# Shaping a minibinder for an MmyB-like ligand-binding domain

This site on the ligand-binding domain of a Streptomyces MmyB-like transcription regulator posed a mixed chemical problem: covering aliphatic, aromatic and proline side chains without stranding the polar groups among them. The structures and the direction of every change in binding came from computation, and none was checked by experiment.

Target sequence: MHEVWRTVVEGVSDSMAYITDRHWNLVAHNADFEALFLPGGKPSNVMRWMLLDEQARTVTLTNWAEDWAPVVCPALREAAAQNPADPELIDLATDVRLDPVVGPIYKATGTTRALHPDGVVRPIHHAVRGPGWVVVSAANPLTQIDARVVFMQFHPGTTRPHLPFPLSTEDNHWVPPGRA

Starting 93-residue binder: GEEEKKFRKEAKESAPIIKSLYKQLAEVLKKAKKEVTDDPKIIGNLVAKAVIIYNFLEIYLRELGMPVPVLEFIAEKDENGKQTLSHKFYYPN

Computed backbone of the complex, before any changes:
Amino acid sequence: MHEVWRTVVEGVSDSMAYITDRHWNLVAHNADFEALFLPGGKPSNVMRWMLLDEQARTVTLTNWAEDWAPVVCPALREAAAQNPADPELIDLATDVRLDPVVGPIYKATGTTRALHPDGVVRPIHHAVRGPGWVVVSAANPLTQIDARVVFMQFHPGTTRPHLPFPLSTEDNHWVPPGRA
Amino acid sequence: GEEEKKFRKEAKESAPIIKSLYKQLAEVLKKAKKEVTDDPKIIGNLVAKAVIIYNFLEIYLRELGMPVPVLEFIAEKDENGKQTLSHKFYYPN
């Protein structure tokens, strides 16, 4: 992983930001991401935290079974399917599949990400800022490295935010469909 | 049929958003190209903004079955050892 990406992520001040390797091991992050956790609670592996950690799925990741696990599981399933000789990915996927809580969700989830624009806005309980929502954005920073860069914009409060609108063009606002 | 009708409705409702996201992404990438600084906060926040806009663009395009462009960031060292970040934005073959 190029050191410039560590510098970029550590410098982000407008959102939570972190980098993982191809196995979701935490590589770098900014202070805002670290503040998401209680002292001593920062994970070494973000995928294990999201899917297997009891405090994550019962406290931090609000409405976990409906808003987090079904969106996250396809990413793990796809990575494991595309890398069947990678023992760390296979062990991770096996642990998730055999877990009595997330396993049924994992088995029911396909390898295709089932994202609608509204599905990137997820509820969260921030250890410092309280209840709110995150808008989750991710990038593979280069085709040259096996890393994931993730940004999570925190929006406080109990009301789900609408998708971000382009602020520079008032005449072209997108209006979300009515409630289901 | 019913699926075709749903697709046309989604495309009509999403077109202004897609155009605006392209415009905003172009503005952010232009600013990032012009910004000559090694301040991590300035560079980091511009990259984060570009990635966020790009991710929304990707989601809308995939939902409509439209071609999705690639946004790449390229890390290099200049002759003084200073790390720089540039980008490419293109449609793959």
């Amino acid at each position: 992983m190029h050191e410039v990406w560590r510098t970029v992520v550590e410098g982000v001040s407008d959102s939570m930001a972190y980098i993982t390797d191809r196995h979701w091991n935490l590589v770098a992050h900014n202070a805002d991401f670290e503040a998401l956790f209680l002292p001593g609670g920062k994970p070494s592996n973000v995928m294990r935290w999201m899917l297997l950690d009891e405090q994550a799925r019962t406290v931090t990741l609000t409405n976990w079974a409906e808003d987090w696990a079904p969106v996250v599981c396809p990413a793990l399933r796809e990575a494991a399917a595309q890398n069947p000789a990678d023992p760390e990915l296979i062990d991770l996927a096996t642990d998730v599949r055999l877990d009595p809580v997330v396993g049924p969700i994992y088995k029911a989830t396909g390898t295709t990400r089932a994202l609608h624009p509204d599905g990137v806005v997820r509820p969260i309980h921030h250890a410092v800022r309280g209840p709110g929502w995150v808008v989750v954005s991710a990038a593979n920073p280069l085709t040259q490295i096996d890393a994931r860069v993730v940004f999570m914009q925190f929006h406080p409060g109990t009301t789900r935010p609408h998708l971000p609108f382009p602020l520079s063009t008032e005449d072209n606002h997108w209006v979300p469909p009515g409630r289901a | 049929g019913e699926e075709e009708k749903k697709f046309r409705k989604e495309a009509k409702e999403s077109a202004p958003i897609i155009k605006s996201l392209y415009k905003q992404l172009a503005e952010v990438l232009k600013k990032a190209k012009k910004e000559v600084t090694d301040d991590p906060k300035i560079i980091g926040n511009l990259v984060a903004k570009a990635v966020i806009i790009y991710n929304f663009l990707e989601i809308y395009l995939r939902e409509l079955g439209m071609p999705v462009p690639v946004l790449e960031f390229i890390a290099e060292k200049d002759e003084n050892g200073k790390q720089t970040l540039s980008h490419k934005f293109y449609y793959p073959n």

Each step mutated the current lead, initially the starting design. Residues belong to the binder unless labelled as the target's.

## 1. S20V/F73K

S20 in helix 1 had no steady target contact, while F73 in strand 1 lay against target W5. The pair gave a predicted loss and was dropped. K73 still reached that tryptophan, but a charged chain probably complemented it less well than a ring. V20 found no partner.

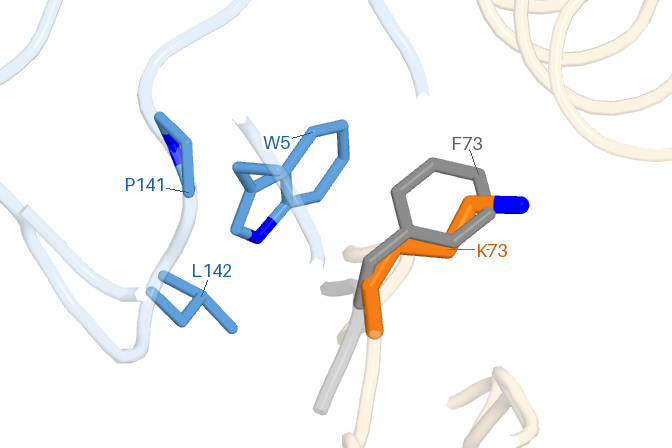
F73K near target W5, P141 and L142, with the old side chain gray, the new one orange and target residues blue. In every panel, a dashed line is a polar contact in that particular model; the description keeps to bonds found in a majority of the models.

## 2. N45K/I59V

In helix 2, N45 hydrogen-bonded to target S13 and the backbone of target S13 and D14; I59 touched target P117 and V120. The modelled interaction got weaker. V59 retained only the proline contact, and K45 merely grazed target D14, making the missing hydrogen bonds a likely cost.

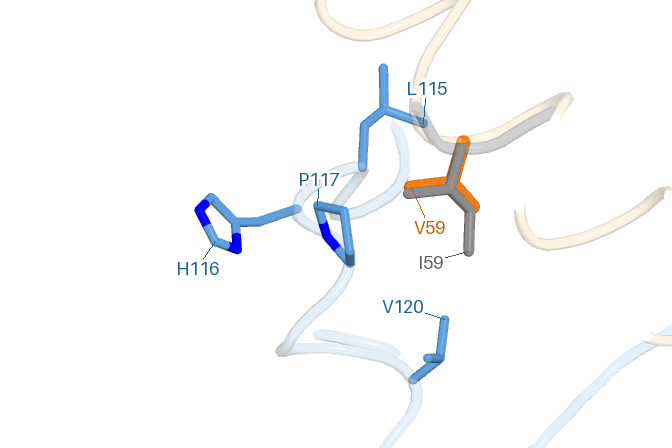
I59V beside target P117 and V120.

## 3. V47L/I59S

V47 in helix 2 rested against target W5 and V8, and I59 against target P117 and V120. A large predicted gain made this variant the current lead. The binder shifted: L47 met target F151, S59 stayed on target P117, and P40, I43 and I52 gained target G11, V8 and V135, respectively. Better seating of the helix may explain the gain, though neither mutation was tested alone.

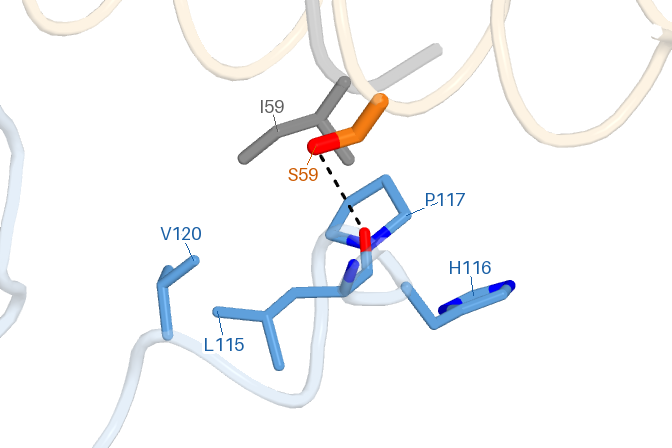
I59S with target L115, H116, P117 and V120.

## 4. I17M/G44L/E63N

I17 in helix 1 touched target P177. In helix 2, G44 skimmed target V8 and V12, and E63 skimmed target H116 and P117. The variant was a far poorer predicted binder. It could not be placed reliably, so no contacts explain the result, although leucine may have crowded the space beside position 44.

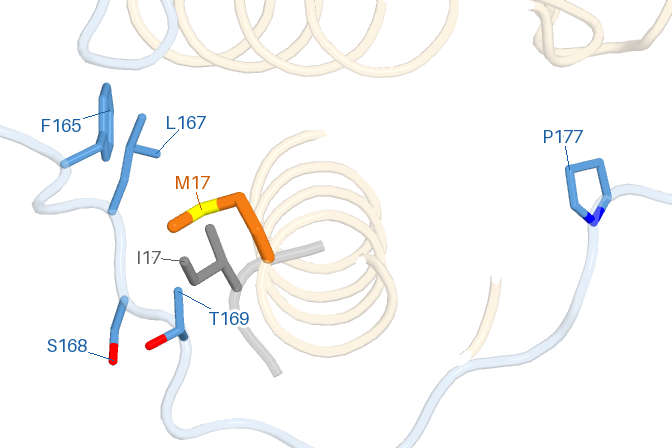
I17M near target F165, L167 and P177.

## 5. P40S/N45Y/K49N

Along helix 2, P40 met target G11, N45 bonded to target S13 and D14, and K49 brushed target N172. These mutations were predicted to weaken binding greatly. The binder moved, Y45 had no steady contact, and S40 and N49 made only glancing ones. Tyrosine was probably too large to reproduce asparagine's bonding geometry.

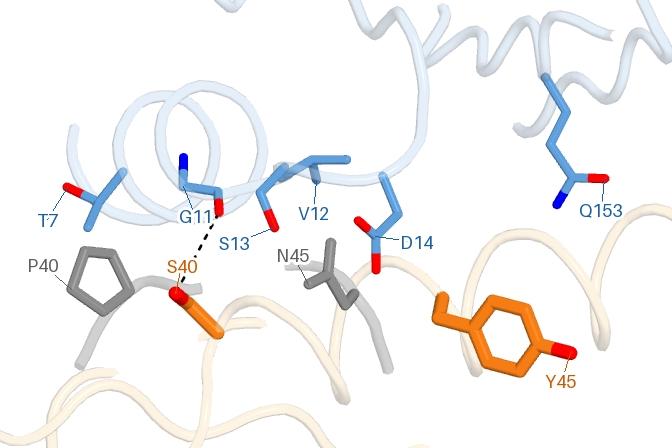
N45Y and P40S near target G11, S13 and D14.

## 6. S20V/K49A/K77V

S20 and K49 lightly touched target F165 and N172, respectively, while K77 in strand 1 leaned on target V4. A large predicted loss followed. V77 kept its partner, V20 and A49 had none, and I52 lost target V135. These modest changes do not readily explain the size of the loss.

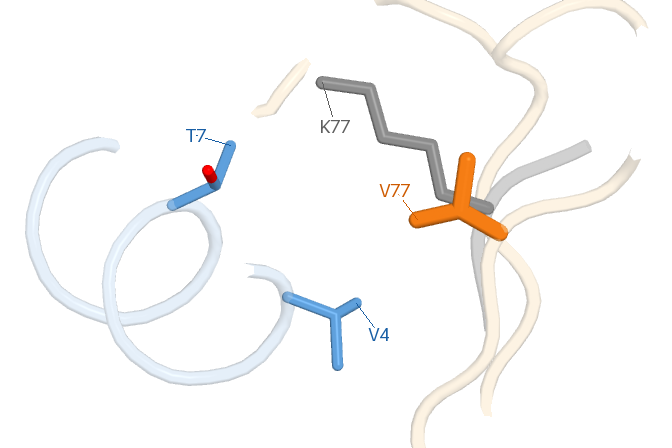
K77V beside target V4 and T7.

## 7. Q24L/K41N/K77Y

Q24 in helix 1 lacked a steady partner, K41 in helix 2 lay on target S13, and K77 on target V4. The combination was predicted to diminish binding. L24 reached target P166 and Y77 added a hydrogen bond to target T7, but N41 made only faint contacts and I52 left target V135. Losses along helix 2 may have outweighed the additions.

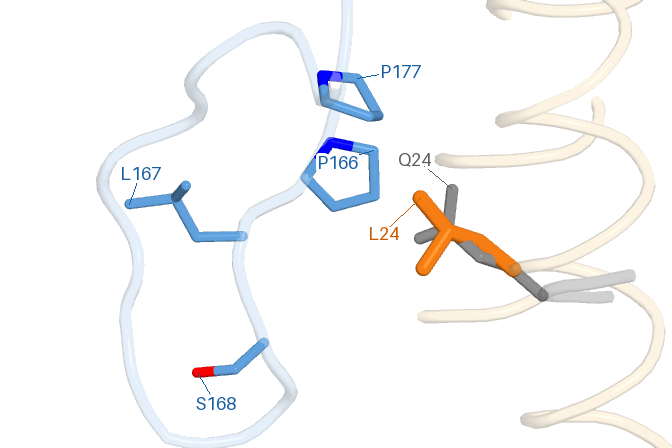
Q24L near target P166 and L167.

## 8. P40V/N45H/E76N

P40 touched target G11, N45 bonded to target S13 and D14, and E76 in strand 1 grazed target V4. The modelled interaction became much weaker. In a shifted pose, V40 added target T7 and N76 remained marginal. H45 hydrogen-bonded to target D14 but lacked asparagine's bonds to the loop backbone, plausibly a poor exchange.

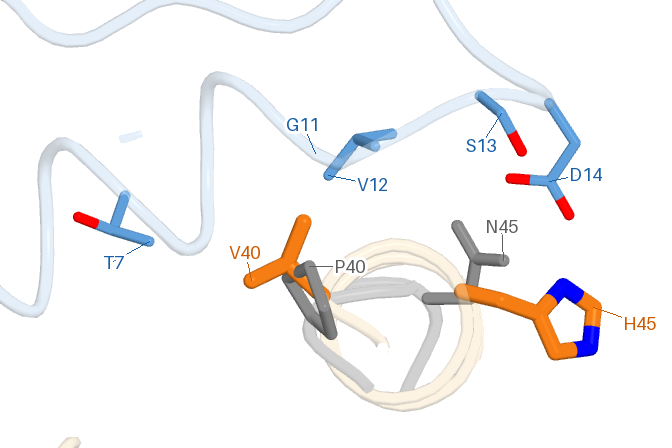
N45H and P40V with target T7, G11, S13 and D14.

## 9. I53P/E72R

Neither I53 in helix 2 nor E72 in strand 1 steadily contacted the target. Replacing them produced a large predicted loss. R72 reached target L142 and I145, but the binder shifted, separating P40 from target G11 and I52 from target V135. Proline lacks the amide hydrogen that helical bonding requires and may have distorted helix 2.

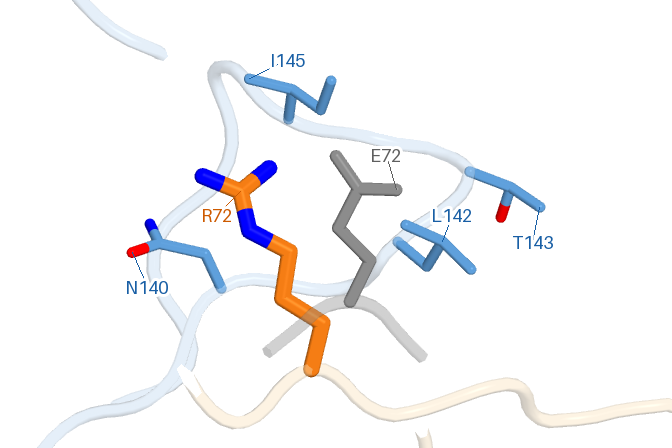
E72R beside target L142 and I145.

## 10. I17F/G44W/K49D

I17 contacted target P177, G44 just reached target V8 and V12, and K49 brushed target N172. Predicted binding fell sharply. F17 met target P166, N172 and W174, W44 covered target V8, G11 and V12, and D49 grazed target Q153. However, P40, I43 and I52 lost the contacts gained in step 3, suggesting that the added bulk displaced helix 2.

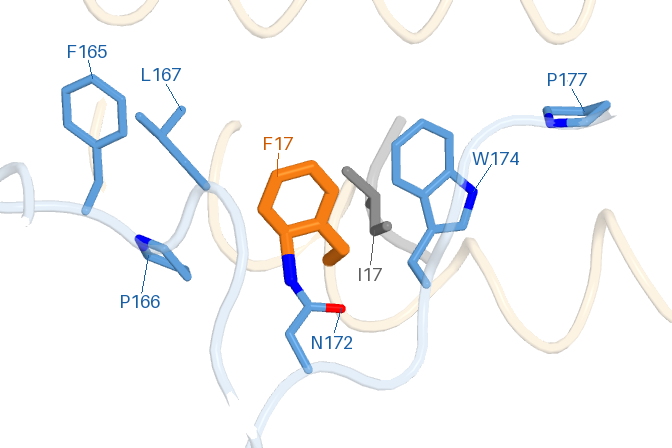
I17F among target P166, N172, W174 and P177.

## 11. S20H/N45S/F56Y

S20 skimmed target F165, N45 bonded to target S13 and D14, and F56 in helix 2 nestled among target P117, V120, L163 and W174. The result was a much poorer predicted binder. H20 settled against target F165, but S45 lost the hydrogen bonds and Y56 kept only target V120 and L163. Serine was probably too short, and tyrosine's hydroxyl may have suited the nonpolar patch poorly.

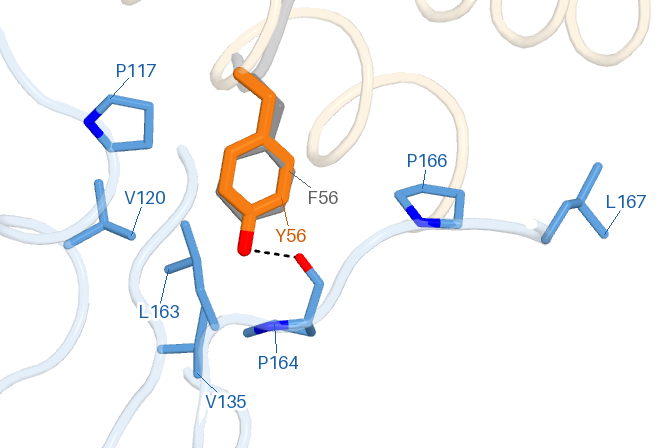
F56Y among target P117, V120 and L163.

## 12. V51M/F73M

V51 in helix 2 touched target S137, A138, A139 and F151. F73 contacted target W5 and A139, its backbone bonding to target T143. The methionines were predicted to diminish binding greatly. After a shift, M51 kept target F151 and bonded through its backbone to target S137, while M73 scarcely reached target W5. Losing the rigid ring may have loosened strand 1.

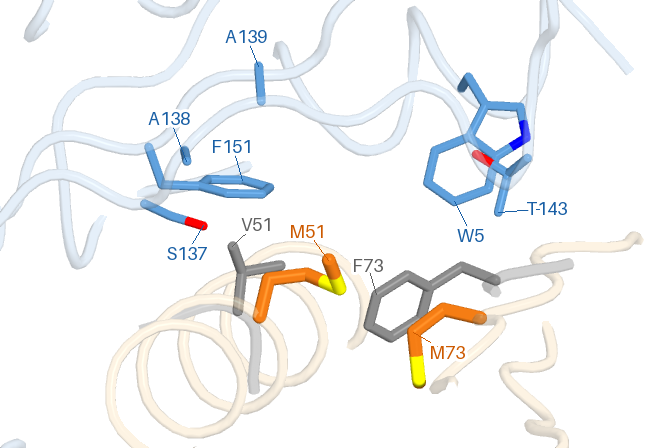
V51M and F73M with target W5, S137, A139 and F151.

## 13. V51S/N55Q/T84S

V51 lay across target S137 to A139 and F151. N55, a helical turn away, touched target S137 and bonded to the backbone of target A138; T84 in strand 2 had no steady partner. Together the mutations were predicted to boost binding, and all were carried into the current lead. S51 kept target F151, Q55 spanned target V120 and S137 without the backbone bond, and S84 stayed unengaged. L47, I52 and F56 gained contacts, so a smaller residue at 51 and longer reach at 55 may have let the helix settle.

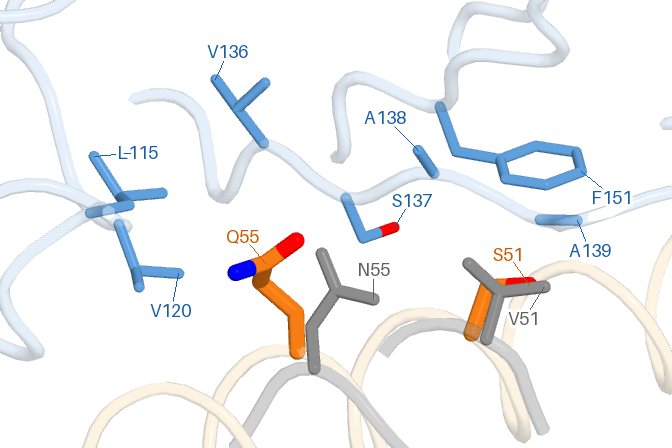
V51S and N55Q near target V120, S137, A138 and F151.

## 14. E10F/I52T

E10 in helix 1 made no steady contact, while I52 in helix 2 rested on target V135 and Q153. The modelled interaction got stronger, and this variant became the current lead. F10 lay against target P117, and T52 hydrogen-bonded to target S137. Either the ring covering proline or the hydroxyl pairing with serine could have helped.

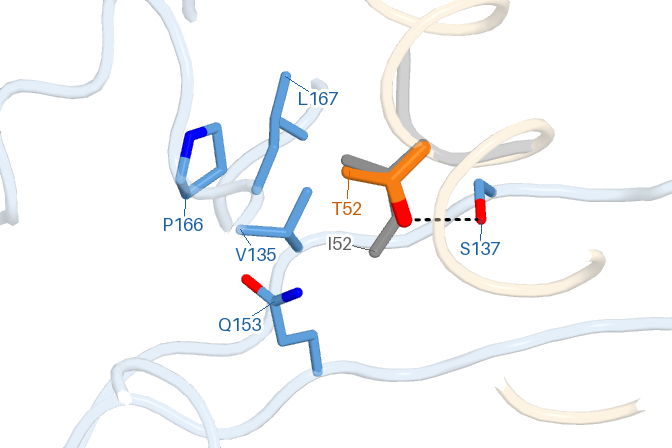
I52T beside target V135, S137 and Q153.

## 15. S20T/Q24I/F73Q

S20 had no steady partner and Q24 touched target L167. F73 met target W5 and A139 while pairing backbones with target N140 and L142. The predicted loss was large, and the mutations were dropped. The binder adopted a different pose, with T20 on target P84, I24 on target A85 and Q73 disengaged. Removing the aromatic anchor may have released the strand.

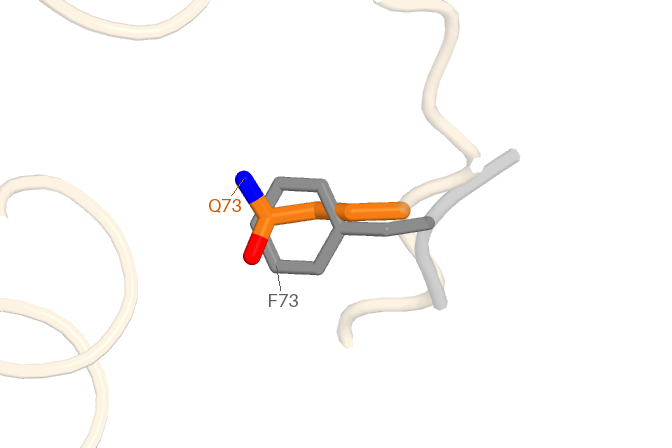
F73Q, with the old binder laid onto the new pose and no target residue close enough to draw.

## What this target wants from a binder

The best design came from step 14. Carrying E10F/V47L/V51S/I52T/N55Q/I59S/T84S, it was a far better predicted binder than the start.

Final sequence: GEEEKKFRKFAKESAPIIKSLYKQLAEVLKKAKKEVTDDPKIIGNLLAKASTIYQFLESYLRELGMPVPVLEFIAEKDENGKQSLSHKFYYPN

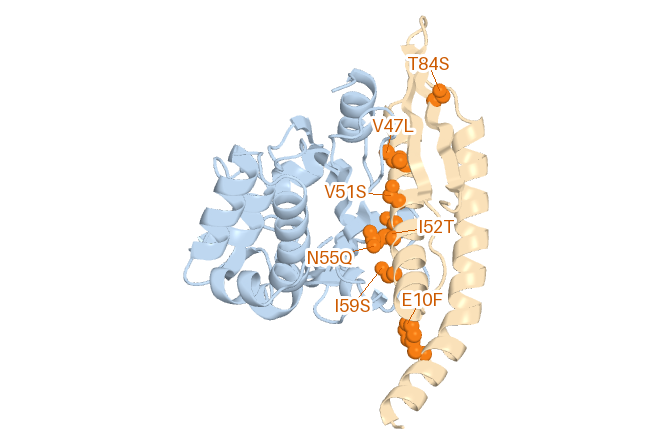
The final complex, with the target pale blue, the binder pale orange and side chains that differ from the start as orange spheres.

The predictions favored an interface carried by helix 2 and strand 1, although mutations always came in groups, so individual preferences remain inferences. Asparagine at 45 supplied hydrogen bonds to target S13 and D14. Nonpolar side chains covered the hydrophobic patches: L47 and F73 around target W5 and A139, F56 among target V120, V135 and L163, and, from helix 1, F10 on target P117. Between them, the favored designs used small hydroxyl-bearing residues at 51, 52 and 59 and glutamine at 55.

The predictions disfavored every variant that replaced N45 or F73, put bulk at G44, removed K49, or introduced proline at 53 or tyrosine at 56. Extra peripheral contacts did not rescue predicted binding when helix 2 lost its seating.